# Side-chain substitutions in a minibinder against a YceI-like protein

The target is a lipid/polyisoprenoid-binding YceI-like domain-containing protein from Stenotrophomonas, and the sequence used here may cover only one domain of it.

Target sequence: MLAGACAQAQPPLRAAGPTQTVAIDTQRSLLGFEIRTRYGQRLTGRFPVFSGQVQTLADGRHQVSLVIDARSAEVSGHRRYTGWLRGAEFFDVQHHPQILFSSQPHPADTALAGGDVEGELTLRGIRGPIRMRVMPAQCDAPGYDCPVSGRGTVSRTVYGMDGWQLALGDRVTFVMQVRLSGVDPS

Starting design, a helical minibinder of 90 residues: MSYEQFLRELRFLVALLEEQVEELPGDSPEARWTRRMAAIVDEEERALRRRRAAGEEESEAERARRRRRLYRRFLRYLRRIIRSLRRRNQ

Predicted structure:
Amino acid sequence: MLAGACAQAQPPLRAAGPTQTVAIDTQRSLLGFEIRTRYGQRLTGRFPVFSGQVQTLADGRHQVSLVIDARSAEVSGHRRYTGWLRGAEFFDVQHHPQILFSSQPHPADTALAGGDVEGELTLRGIRGPIRMRVMPAQCDAPGYDCPVSGRGTVSRTVYGMDGWQLALGDRVTFVMQVRLSGVDPS
Amino acid sequence: MSYEQFLRELRFLVALLEEQVEELPGDSPEARWTRRMAAIVDEEERALRRRRAAGEEESEAERARRRRRLYRRFLRYLRRIIRSLRRRNQ
Repeated sequence: MLAGACAQAQPPLRAAGPTQTVAIDTQRSLLGFEIRTRYGQRLTGRFPVFSGQVQTLADGRHQVSLVIDARSAEVSGHRRYTGWLRGAEFFDVQHHPQILFSSQPHPADTALAGGDVEGELTLRGIRGPIRMRVMPAQCDAPGYDCPVSGRGTVSRTVYGMDGWQLALGDRVTFVMQVRLSGVDPS
Repeated sequence: MSYEQFLRELRFLVALLEEQVEELPGDSPEARWTRRMAAIVDEEERALRRRRAAGEEESEAERARRRRRLYRRFLRYLRRIIRSLRRRNQ
């Protein structure tokens, strides 16, 4: 129950919901991934279709969630590899059309100062931890005047992505450059 | 891993190498070695189809032997290609 018109019950314990929610601006943001081949080449892909939000919690901390349409996965400049990416040996988008990310609560100034943000990634229906390294901002209003940039790496075999072992390494790095909708509320 | 899955992985590796050598002259060593790897996969895919059409069953031991022999052939070419591409990037 969010605060209704009639009540903020009192001083004791409250089930805290977010006090503010700001949507991620998908048209001005980039979500992608990188995989290295066993011979040093880097394959770069993206997820054009996703949604997400940043919540400000009652204690002032932030929490981020993303819903990514895995069916949108593409390898930049390599359209024929897109079919393999979407196949059962990798993202398996027919059975797992969504990739989900949910961060732990973290200090609100993380977008400005940078730092590690712990979270949970659901990929191929398997939940696992992911640590996102957020870079220090290049401006005073990250998300609005400049993107919030981050990277996080996981082992693909943890998520059942067992194919392509002869050609691809085990690590998948998710990359993001995130901008927020609207105007800076501060 | 089934032999069919193994061949799909080799086909994927060949496709990646084909993309990487696409910008090199067609008579470059890397392009020639990559074409040889592609031809090997073509031959093995046809052989697999023929065995299936003849109703032959694969034992685990037969699959393992074929994978080992084929992988050894691939490693020879792959090692050459990797070394040569590394030299081009220096």

The site on the target combines a loop that includes W164, Q165, L166, A167 and L168, a helix bearing R80, Y81 and W84, and a strand-and-loop region around Y39, Q41 and L43. The binder lays its first helix across this surface, with some contact from its third. All structures and binding changes described here are computational predictions, not observations.

Round 1. The substitution is F to M at position 12, in the binder's first helix, where the phenyl ring rests against target W84, W164, A167 and L168. The variant and the starting design are predicted to bind about equally well. M12 loses A167 but keeps the other neighbours, which suggests that a flexible nonpolar chain can stand in for the ring. The starting design is retained.

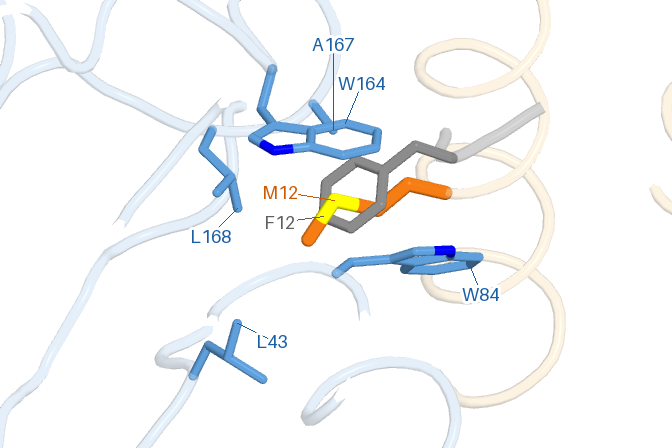
F to M at position 12 among target W84, W164, A167 and L168, with the old side chain in gray, the new one in orange and target residues in blue. Only one of the repeated predictions is pictured each time, with dashes for its possible hydrogen bonds; the description keeps to bonds found in a majority of the models.

Round 2. Q changes to K at position 5, a first-helix residue with no steady target contact. Predicted affinity is essentially unchanged. K5 only grazes target E89 and D162, apparently too loosely for the opposite charges to matter, and it is not kept.

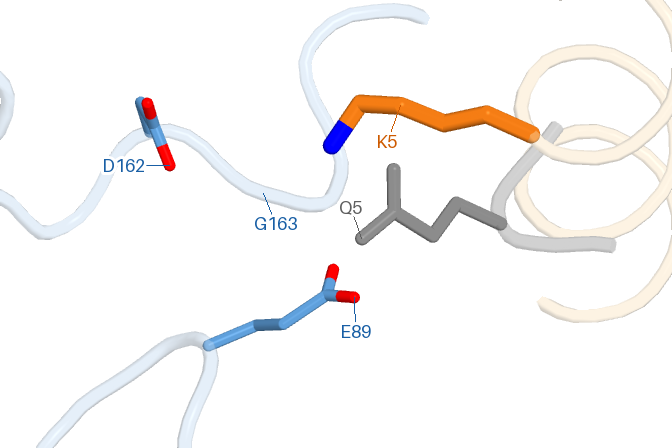
Q to K at position 5, with target E89, D162 and G163.

Round 3. The substitution is A to M at position 15, where the alanine touches target W84 and makes a backbone hydrogen bond to target Y81. Carrying it, the binder is expected to bind much like the best design so far. M15 lies against target R80, Y81 and W84, but the hydrogen bond is no longer seen, so gain and loss may cancel. A15 stays.

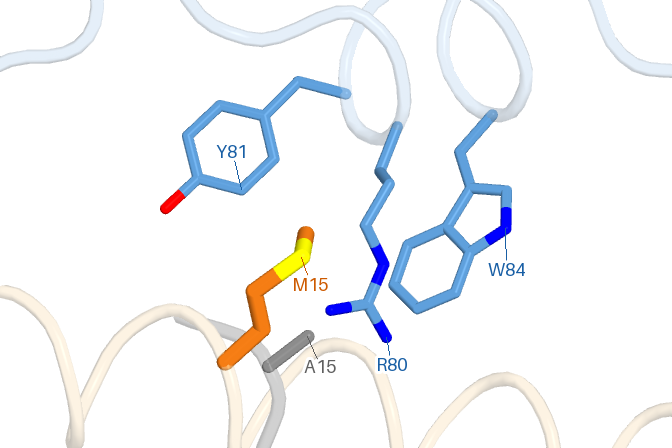
A to M at position 15, beside target R80, Y81 and W84.

Round 4. F changes to L at position 12, replacing the ring that sits among target W84, W164, A167 and L168. This makes little difference to modelled binding. L12 keeps all these partners and adds target Y81, while binder L16 loses target L43. The position seems to need nonpolar bulk more than aromaticity, and the starting design remains in place.

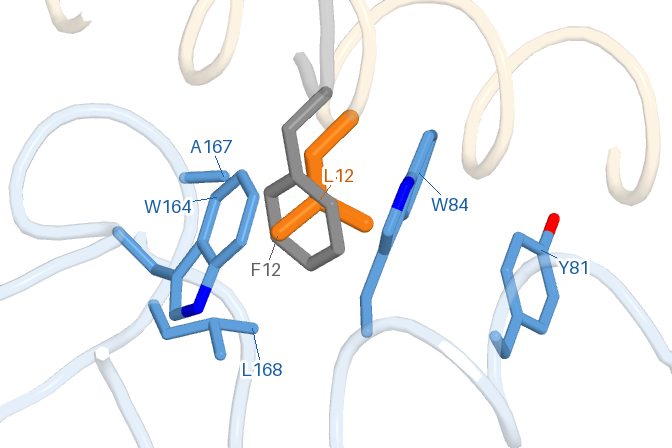
L in place of F at position 12, with target Y81, W84, W164, A167 and L168.

Round 5. The substitution is E to F at position 9. This first-helix glutamate lies against target W164 and L166 and hydrogen-bonds to the backbone of W164, Q165 and L166. The change lowers predicted affinity and is discarded. The variant cannot be placed reliably on the target, so its contacts are unknown. A likely cause is that a phenyl ring cannot replace a carboxylate as an acceptor for the loop's backbone NH groups.

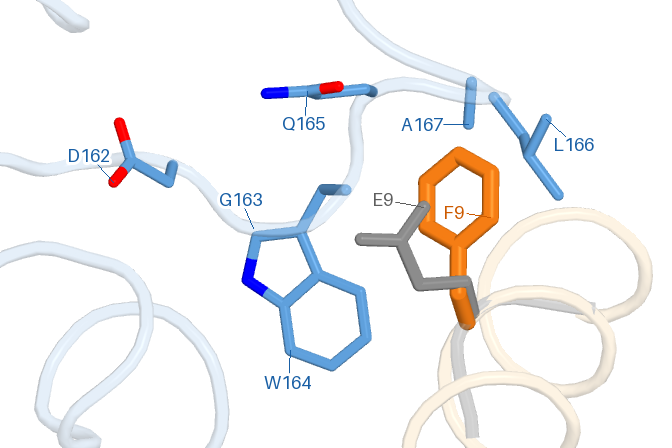
E to F at position 9, with the variant laid onto the earlier design's pose beside the target loop from D162 to A167.

Round 6. Three first-helix substitutions come together: F to M at position 12, L to I at position 13 and E to D at position 19. F12 touches target W84, W164, A167 and L168; L13 touches Y39 and A167; and E19 lies against H78 and Y81. Set against the best design so far, the variant is predicted to bind more tightly, and all three changes are carried forward. M12 keeps the ring's partners, I13 adds target L166, and D19 hydrogen-bonds to target H78 and Y81. Closer packing or the new polar bonds could explain the gain. M12 alone was neutral in round 1, but the credit cannot be assigned to any single change.

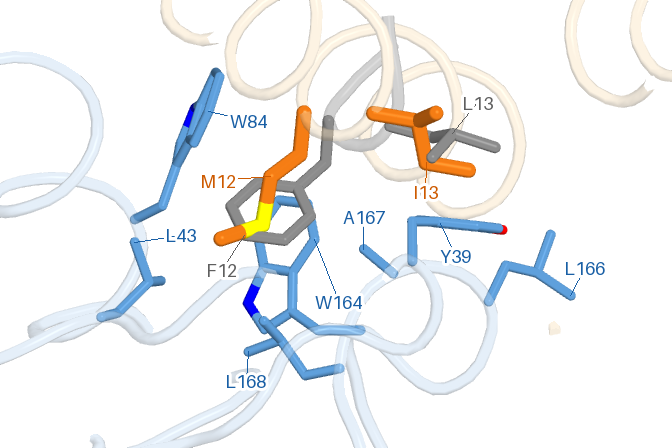
F to M at position 12 and L to I at position 13, with target Y39, W84, W164, L166, A167 and L168.

Round 7. L changes to F at position 17, a first-helix residue without a lasting target contact. Computed affinity improves, and F17 is kept. The new ring meets target Y39, and this aromatic pairing probably outweighs the accompanying losses: binder L16 gives up a backbone hydrogen bond to target Q41, Q20 no longer packs against Q41, and binder Y71 loses target L166.

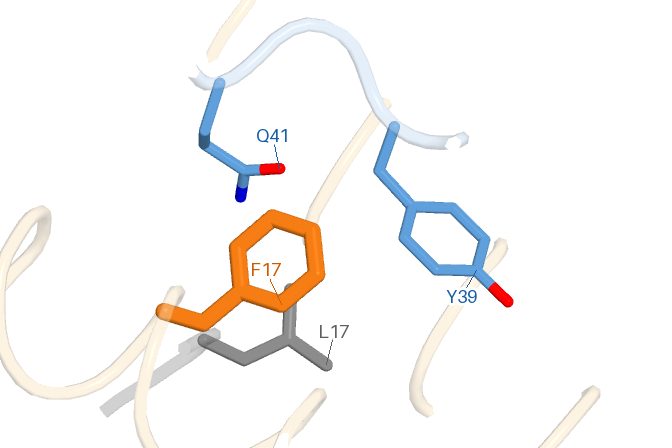
L to F at position 17, near target Y39 and Q41.

Round 8. The substitutions are Y to M at position 3, E to S at position 9 and W to S at position 33, the last in the second helix. Y3 and W33 have no steady target contact, whereas E9 touches target W164 and L166 and now hydrogen-bonds to the backbone from W164 through A167. Carrying these changes, the binder is predicted to bind far worse, and none is kept. S9 retains only its contact with L166, and binder M12, I13 and L16 each lose some packing, although Y71 regains L166. M3 and S33 stay off the target. The lost hydrogen bonds are a plausible cause, but removing the aromatic residues could also unsettle the binder's fold.

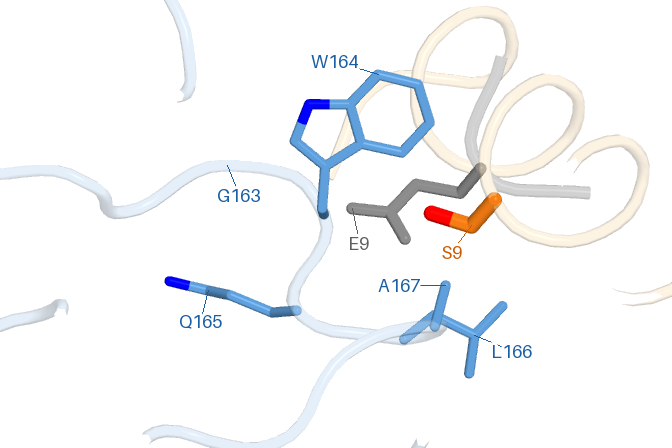
E to S at position 9, beside the target loop from G163 to A167.

Round 9. E changes to P at position 18, where the first-helix glutamate just brushes target R80. This makes modelled binding much weaker, so E18 stays. P18 has no steady target contact, and binder Q20 loses a hydrogen bond to target Q41. Proline lacks the backbone NH that a helix needs, so distortion of the main binding helix is a likelier explanation than the loss of a faint contact.

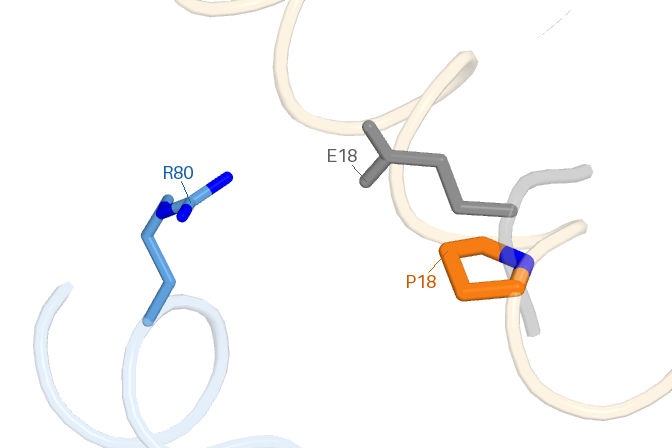
E to P at position 18, with target R80.

Round 10. The substitution is Y to W at position 71, in the third helix, where the tyrosine at this stage makes no steady target contact. It raises predicted affinity greatly and is carried forward. W71 only lightly touches target Y39 and L166, while binder I82 gains contact with Y39. These small changes hardly explain so large a gain; the bigger ring may help to seat the binder's helices against the site.

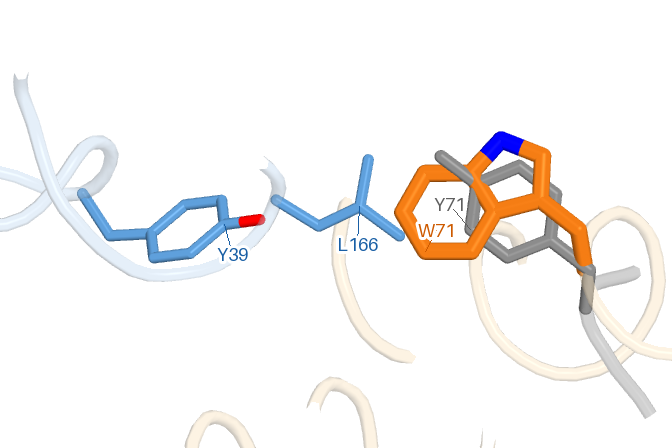
Y to W at position 71, near target Y39 and L166.

Round 11. The substitutions are M to L at position 1, E to F at position 9 and E to L at position 18. M1, at the binder's amino terminus, grazes target L166; E9 holds the backbone from W164 through A167; and E18 now forms a salt bridge with target R80. Compared with the best design so far, the variant is expected to bind far more weakly, and it is dropped. No dependable model of its complex emerges. F9 was harmful alone in round 5 and probably contributes here, and L18 cannot form the salt bridge, but the effects are not separated.

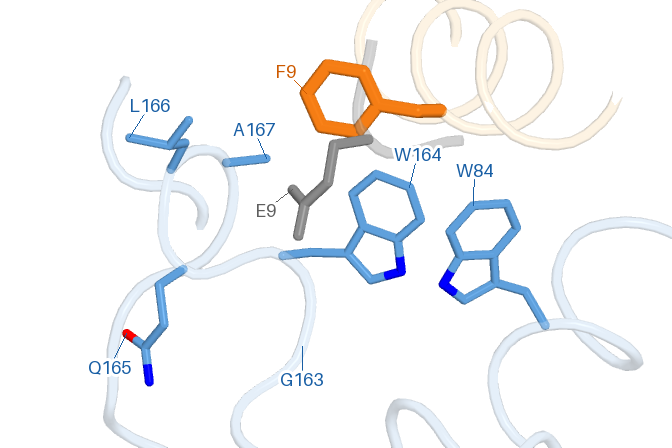
E to F at position 9, with target W84 and the loop from G163 to A167.

Round 12. R changes to K at position 11, where the first-helix arginine lies against target W84. Predicted affinity stays about the same. K11 also rests on W84, and binder W71 settles against target L166. Either long, positively charged side chain appears to suit the tryptophan ring, and R11 is retained.

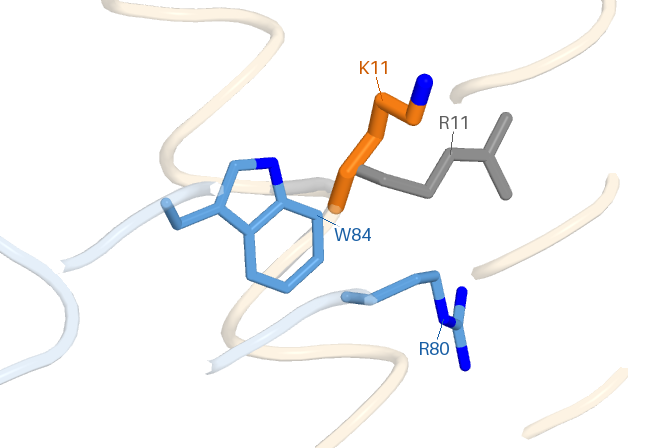
R to K at position 11, beside target R80 and W84.

Round 13. The substitution is E to D at position 9, shortening the side chain that hydrogen-bonds to the target backbone from W164 through A167. With it, the binder is computed to bind like the best design so far. D9 loses the bond to W164 but keeps those to Q165, L166 and A167, and still touches W164 and L166. The carboxylate seems to matter more than its exact reach. E9 stays.

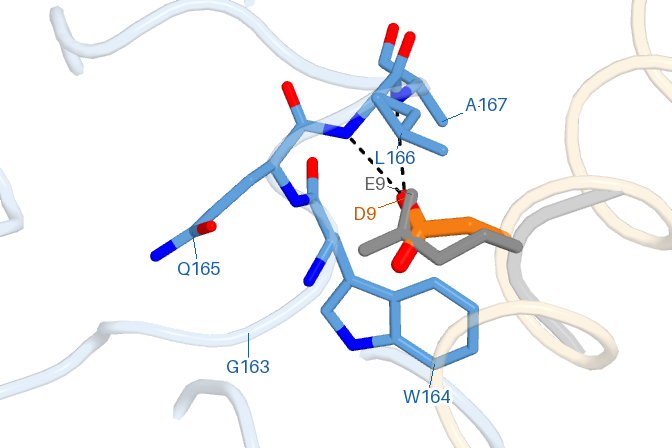
E to D at position 9, against the target loop from G163 to A167.

Round 14. M changes to I at position 12, where the methionine sits among target W84, W164, A167 and L168. This makes the binder much weaker in the prediction, so M12 stays. I12 no longer reaches L168, and binder R8 loses target W164, although D19 gains packing against H78. F, M and L all reach L168, so isoleucine's branch next to the backbone probably gives it an unsuitable shape for this pocket.

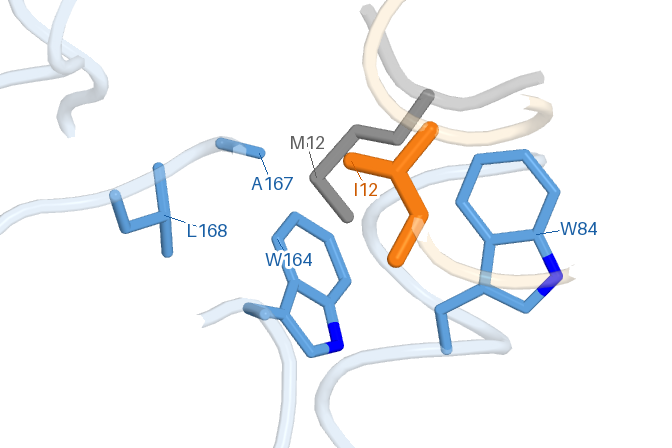
M to I at position 12, among target W84, W164, A167 and L168.

Round 15. The substitution is R to M at position 11, again replacing the arginine that rests on target W84. It lowers expected affinity and is not kept. M11 still touches W84, so the contacts alone do not explain the loss. Since lysine is tolerated, the positive charge may be what counts, perhaps through a cation–π interaction with the ring.

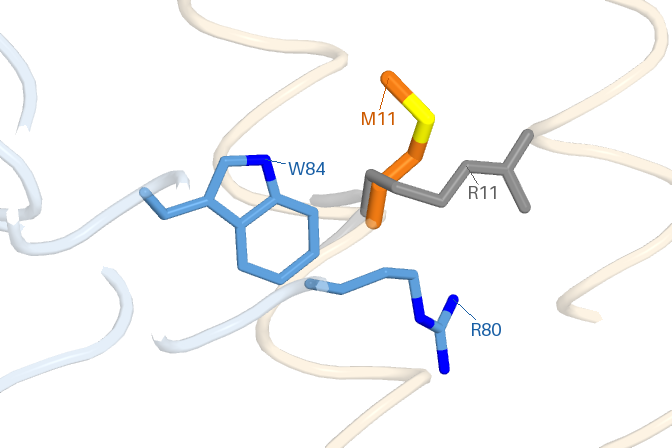
R to M at position 11, with target R80 and W84.

The best design overall is that of round 10. It carries M12, I13, F17, D19 and W71, is predicted to bind far better than the starting design, and has a confidently modelled interface.

Final sequence: MSYEQFLRELRMIVALFEDQVEELPGDSPEARWTRRMAAIVDEEERALRRRRAAGEEESEAERARRRRRLWRRFLRYLRRIIRSLRRRNQ

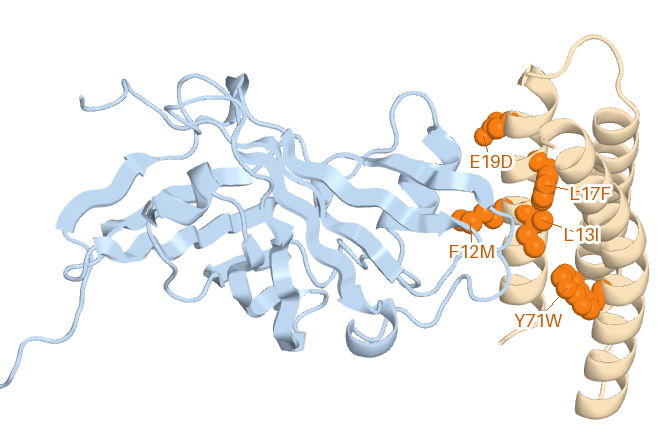
The whole final complex, with the target in pale blue, the binder in pale orange and the side chains that differ from the start as orange spheres.

The predictions favor a binder whose intact first helix presents a nonpolar face with polar anchors along it. Position 9 needs a carboxylate, E or D, for the backbone of the target loop around L166. Position 12 needs a nonpolar side chain that reaches L168 while touching W84 and W164, as M, F and L do. Position 11 prefers R or K against W84, position 17 prefers F to L beside Y39, and position 71 strongly prefers W to Y, though it makes little direct contact. I13 and D19 are supported only as part of a combined change.

In the final model, binder F6 covers target L166, A15 and L16 lie against Y81, and L78 and I82 rest on Y39. Binder R8 and E18 form salt bridges with target E89 and R80, and Q20 hydrogen-bonds to Q41. The predictions argue against removing the carboxylate at position 9, removing the charge at position 11, placing isoleucine at position 12, or interrupting the helix with proline at position 18.